A nanobody against an archaeal cupin, mutation by mutation

The surface covered by the binder was a stretch of β-strands and the loops around them, on a cupin type-2 domain-containing protein from Archaea. The strands offered mostly aliphatic side chains with a few polar ones among them, while the loops presented charged residues, a proline and exposed backbone. The binder was a nanobody (VHH). The structures and binding effects described here may be plausible, but all were computed, not measured.

Target sequence: MSRIEVVRGSELGVGDSTQGIIRRKAFDSETAIVSLSQVAPGIVSGWHHHGTRQLYGFIVSGRLQLEYFLSKQEIADLNVGDFFYIPAELVHRDLNPNKDRELVVVNILVGSGPAVINVDSPSGKIR

Starting nanobody sequence: EVQLVESGGGVVQPGGSLRLSCAASGFTLSLFNLYWYRQAAGIERELIASIDPDGSTQYVDSVKGRFTISRDNSENTMYLQMNSLRAEDTGLYYCAAFGLERIFDPKNYWGQGTLVTVSS

Residues are numbered sequentially along each chain, not by an antibody scheme. In the starting model, the binder's Tyr37, Phe98 and Trp110 gathered around target Pro41, and its Glu44 and Arg45 formed salt bridges with target Lys99 and Asp100. CDR1 and CDR2 met at target Ile22, while CDR3 reached over target Leu36, Val60 and Val104. Each variant was made from the best design so far, called the baseline, and compared with it.

The first variant, p.Asn33Met in CDR1, ranked lower than the starting design. Asn33 had rested against target Ile22 and hydrogen-bonded to target Gln38. Methionine is longer and lacks the amide for such a bond, which may explain the loss, but the variant could not be placed reliably enough to tell. The baseline was unchanged.

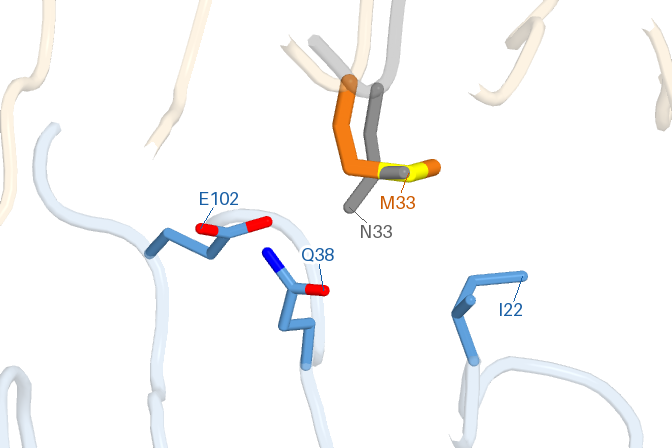
The p.Asn33Met site, with the old side chain in gray, the new one in orange, and target Ile22, Gln38 and Glu102 in blue. Each close-up shows one of several predicted models, with close polar atoms joined by dashes; the text counts only contacts that most of the models share.

In CDR3, p.Phe98Tyr was predicted to diminish binding and was not kept. The phenylalanine ring had lain against target Pro41 and Glu102, and the tyrosine variant gave no dependable model of the complex. Tyrosine adds only a hydroxyl, so the ring's tip may have lacked room or a partner for a polar group.

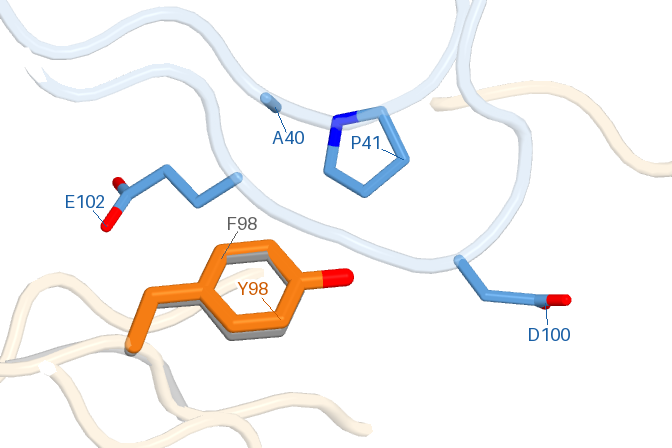
The p.Phe98Tyr site beside target Ala40, Pro41, Asp100 and Glu102.

Further along CDR3, p.Arg102Ser ranked higher and became the baseline. Neither side chain made lasting contact with the target. Elsewhere, binder Gln58 traded a hydrogen bond to the backbone of target Gly20 for contact with target Thr18, binder Val60 met target Gln19, and binder Leu31 left target Ser10. These shifts did not clearly explain the gain, which may have come indirectly through the shape of the loop.

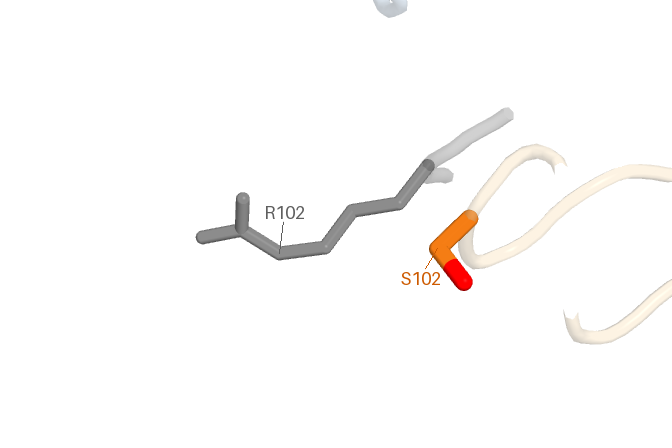
The p.Arg102Ser site, with no target residue near enough to be drawn.

The pair p.Asn33Phe and p.Phe98Lys was far inferior by the score. In the new baseline, Asn33 still touched target Ile22 but hydrogen-bonded to target Arg24, and Phe98 remained on target Pro41 and Glu102. The variant had no trustworthy placement. It put a bulky ring at a small polar position and a flexible charge at an aromatic one, and either could have been responsible.

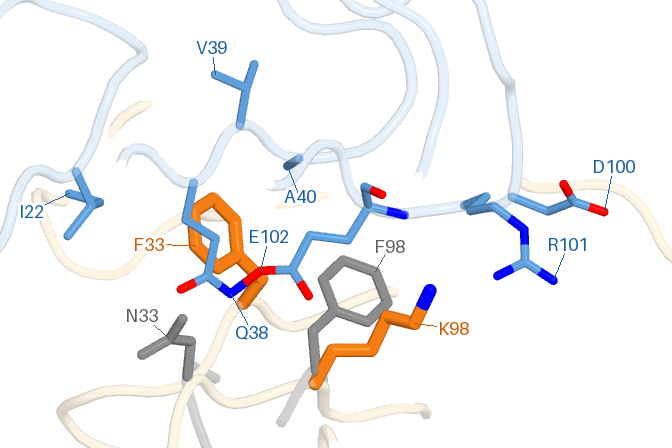
The p.Asn33Phe and p.Phe98Lys sites amid target residues including Ile22, Gln38, Ala40 and Glu102.

The CDR3 mutation p.Glu101Leu was predicted to be harmless but brought no gain, so glutamate stayed. Neither residue engaged the target consistently, which probably explains why exchanging a charge for a hydrophobic group mattered so little.

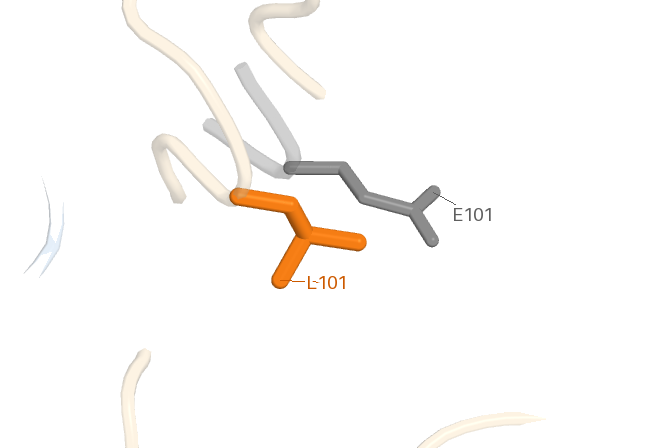
The p.Glu101Leu site, with no target residue within drawing range.

Combining p.Phe98Leu with p.Asn108Arg gave a variant that ranked far lower. In the baseline both positions met target Glu102, Phe98 by packing against it and target Pro41, and Asn108 by a hydrogen bond to its backbone. The new contacts could not be established. Leucine lacks the broad face of a ring, and arginine may be too long to reproduce the backbone bond, but the two effects were not separated.

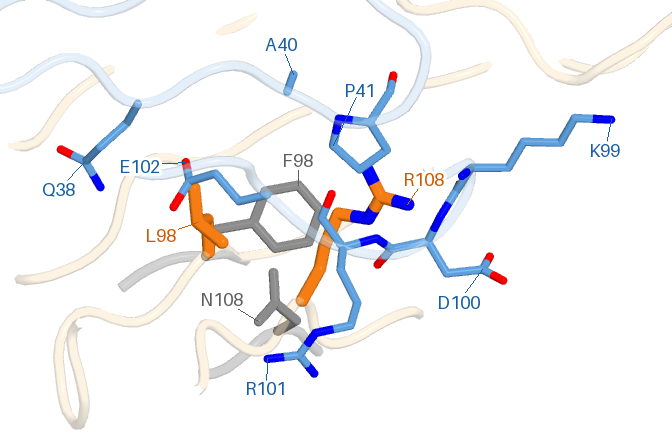
The p.Phe98Leu and p.Asn108Arg variant laid onto the earlier design's pose, near target Pro41, Asp100, Arg101 and Glu102.

Next, p.Asn33Trp with p.Pro106Asn was predicted to be very harmful. Asn33 had contacted target Ile22 and Arg24, whereas Pro106 in CDR3 had only grazed target Ser61. The variant's position on the target was uncertain. Tryptophan may have crowded the site, although removing a proline can also loosen a loop, however little that proline touches.

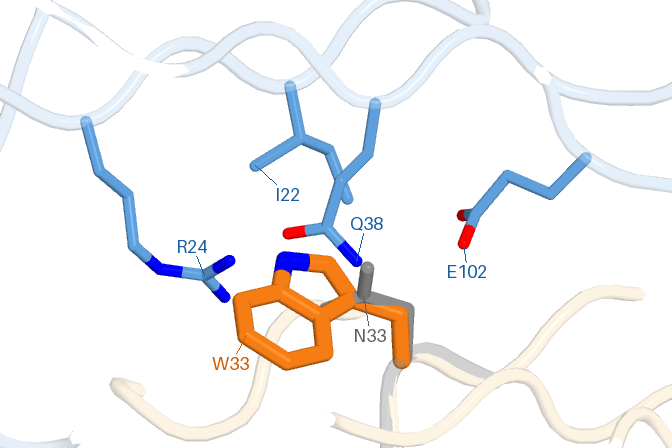
The p.Asn33Trp site, with the variant laid onto the earlier design's pose, near target Ile22, Arg24, Gln38 and Glu102.

A variant carrying p.Asp52Asn in CDR2 and p.Ile103Leu in CDR3 ranked about level with the baseline and was not adopted. Asp52 had brushed target Ile22 and Arg24, and asparagine made similarly faint contact with target Ser17 and Ile22. Ile103 had leaned on target Leu36 and Val60, of which leucine retained Leu36. Both mutations preserved side-chain size, consistent with the unchanged result.

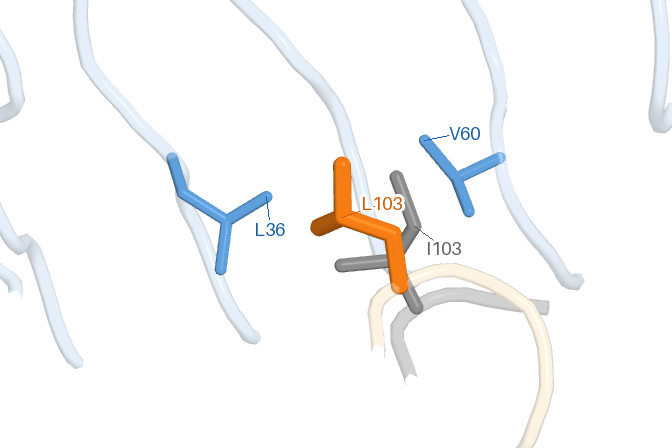
The p.Ile103Leu site with target Leu36 and Val60.

Made alone, p.Ile103Leu was also about equal by the score. This time leucine reached both target Leu36 and Val60, as isoleucine had. That aliphatic patch seemed to accept either branching pattern, and the baseline kept Ile103.

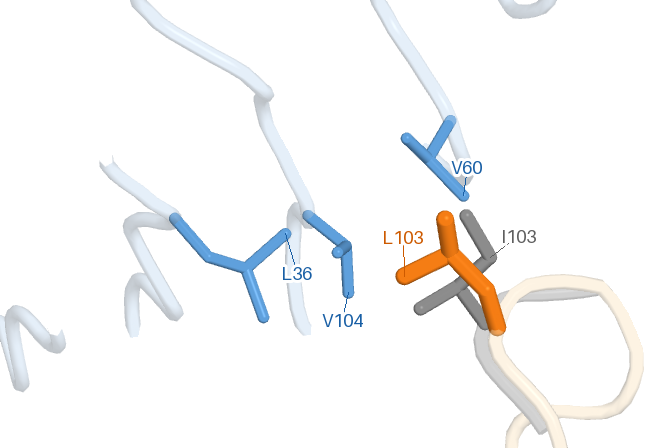
The p.Ile103Leu site with target Leu36, Val60 and Val104.

Together, p.Asn33Gln and p.Asp52Pro were predicted to diminish binding sharply. Gln33 stayed against target Ile22 but lost the hydrogen bond to target Arg24, and Pro52 gave up aspartate's light contacts with those residues. Binder Gln58 and Val60 also parted from target Thr18 and Gln19, while binder Leu31 returned to target Ser10. An extra methylene may have misplaced the amide at position 33, or proline may have distorted CDR2. Neither mutation was tested alone.

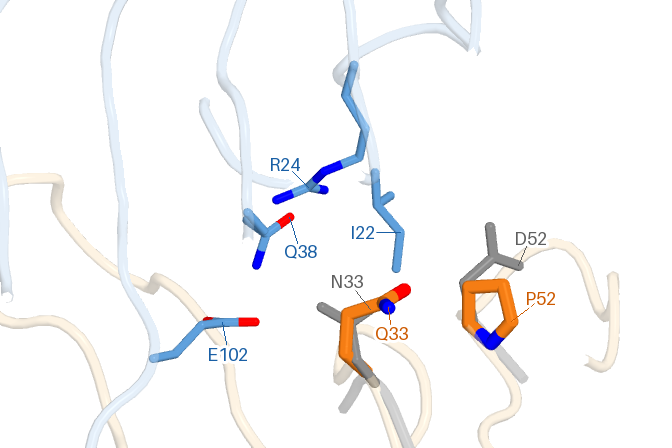
The p.Asn33Gln and p.Asp52Pro sites with target Ile22, Arg24, Gln38 and Glu102.

In CDR1, p.Tyr35Leu ranked far lower than the baseline. Tyr35 had sat against target Ala40, and in the starting model it had also hydrogen-bonded to target Glu102. No reliable arrangement emerged with leucine. Being shorter and having neither ring nor hydroxyl, it plausibly could not fill the same space.

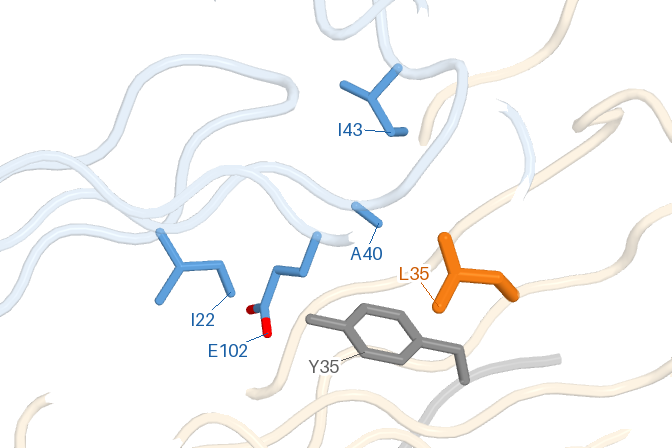
The p.Tyr35Leu site with target Ile22, Ala40, Ile43 and Glu102.

The mutation p.Phe98Glu was predicted to be strongly harmful. It removed the ring that had covered target Pro41 and Glu102, and the resulting complex was too uncertain to read contacts from. A carboxylate could be repelled by target Asp100 and Glu102. More generally, every variant that replaced Phe98 had fared worse, suggesting a close fit for an unsubstituted, nonpolar ring.

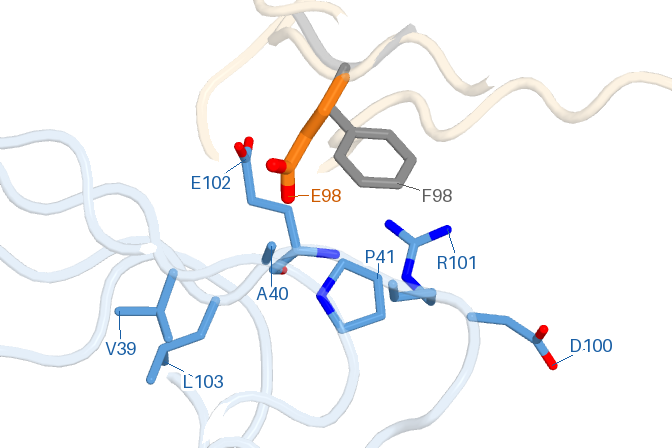
The p.Phe98Glu variant laid onto the earlier design's pose, near target Ala40, Pro41, Asp100 and Glu102.

The pair p.Asp54Glu in CDR2 and p.Phe104Leu in CDR3 was superior by the score, and both joined Ser102 in the baseline. Asp54 had only skimmed target Val14, whereas glutamate, one methylene longer, formed a salt bridge with target Arg24. Phe104 had touched target Val60, but leucine held no steady contact. The salt bridge was an attractive explanation, though its contribution was not isolated from the CDR3 change.

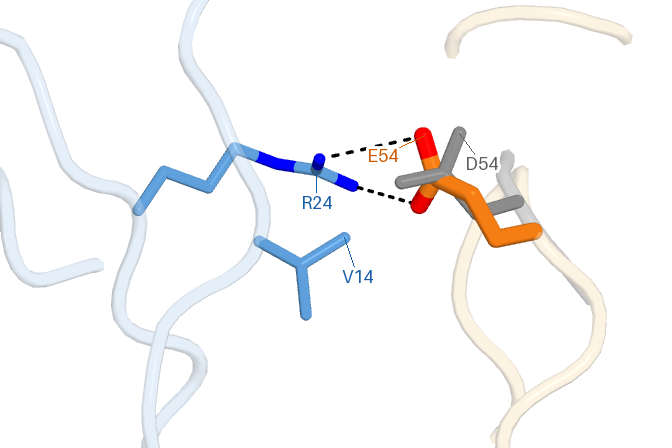
The p.Asp54Glu site with target Val14 and Arg24.

Introducing p.Asp52Thr with p.Asp105Asn was predicted to be helpful, and both were carried forward. Thr52 settled against target Ile22, which aspartate had scarcely reached, while position 105 in CDR3 had no persistent partner before or after. Binder Glu54 gained contact with target Val14. Binder Gln58 left target Thr18 and moved its hydrogen bond from the backbone of target Gln19 to that of Gly20, and binder Leu100 shifted from target Gln38 to Leu36. Threonine's methyl group may have suited the isoleucine in a way that the asparagine tried earlier did not, but the mutation at 105 could also have contributed.

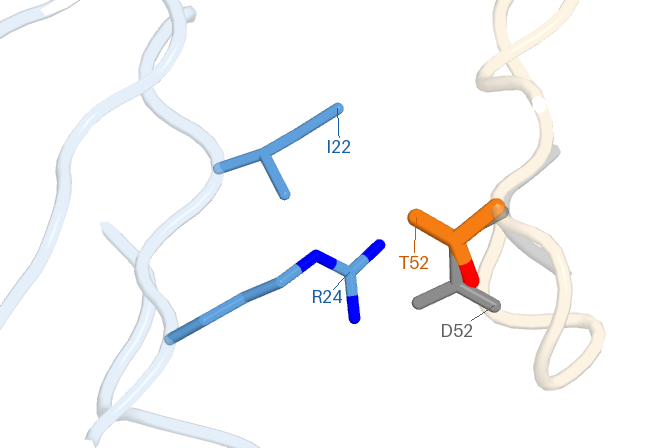
The p.Asp52Thr site with target Ile22 and Arg24.

In CDR3, p.Leu100Phe was predicted to boost binding and was kept. Leucine had rested on target Leu36 and Val104, and phenylalanine preserved those contacts while also reaching target Gln38. The larger, flatter side chain probably covered the strand surface more fully. Because it was made alone, the gain could be assigned to this mutation.

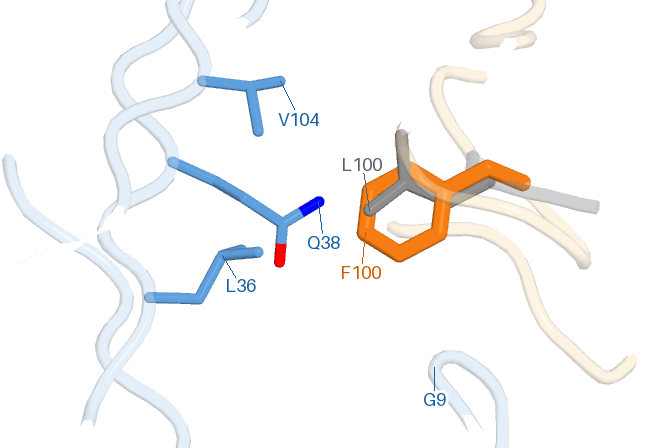
The p.Leu100Phe site with target Gly9, Leu36, Gln38 and Val104.

That variant was the best design overall. It carried p.Asp52Thr, p.Asp54Glu, p.Leu100Phe, p.Arg102Ser, p.Phe104Leu and p.Asp105Asn, ranked far higher than the start, and had a confidently predicted interface.

Final nanobody sequence: EVQLVESGGGVVQPGGSLRLSCAASGFTLSLFNLYWYRQAAGIERELIASITPEGSTQYVDSVKGRFTISRDNSENTMYLQMNSLRAEDTGLYYCAAFGFESILNPKNYWGQGTLVTVSS

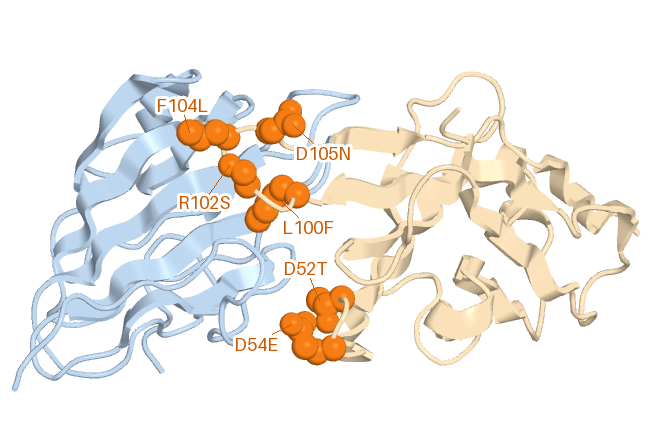
The whole final complex, with the target in pale blue, the binder in pale orange, and side chains that differ from the start as orange spheres.

Against this target, the predictions favored keeping the binder's Asn33, Tyr35 and Phe98. In the final model, the short amide of Asn33 hydrogen-bonded to target Arg24 and Gln38 beside Ile22. Tyr35 lay on target Ile22 and Ala40 and bonded to Glu102, and Phe98 covered target Pro41 and Glu102. Around them, binder Tyr37 and Trp110 enclosed target Pro41, Leu47 met target Ile43, and Glu44 and Arg45 complemented the charges of target Lys99 and Asp100, although these framework positions were never varied. Binder Gln58, Tyr59 and Asn108 supplied hydrogen bonds to the target's loops.

Beyond that core, the predictions favored an aromatic ring at binder position 100, over target Leu36, Gln38 and Val104, and accepted either isoleucine or leucine at 103. They preferred serine to arginine at 102, for reasons the contacts left open. Threonine at 52 against target Ile22 and glutamate at 54 reaching target Arg24 were also favored, though each arrived with a second mutation. The changes to avoid, by these predictions, were a longer or bulkier side chain at 33, a swap of the tyrosine at 35 for leucine, and a replacement of Phe98, even by tyrosine.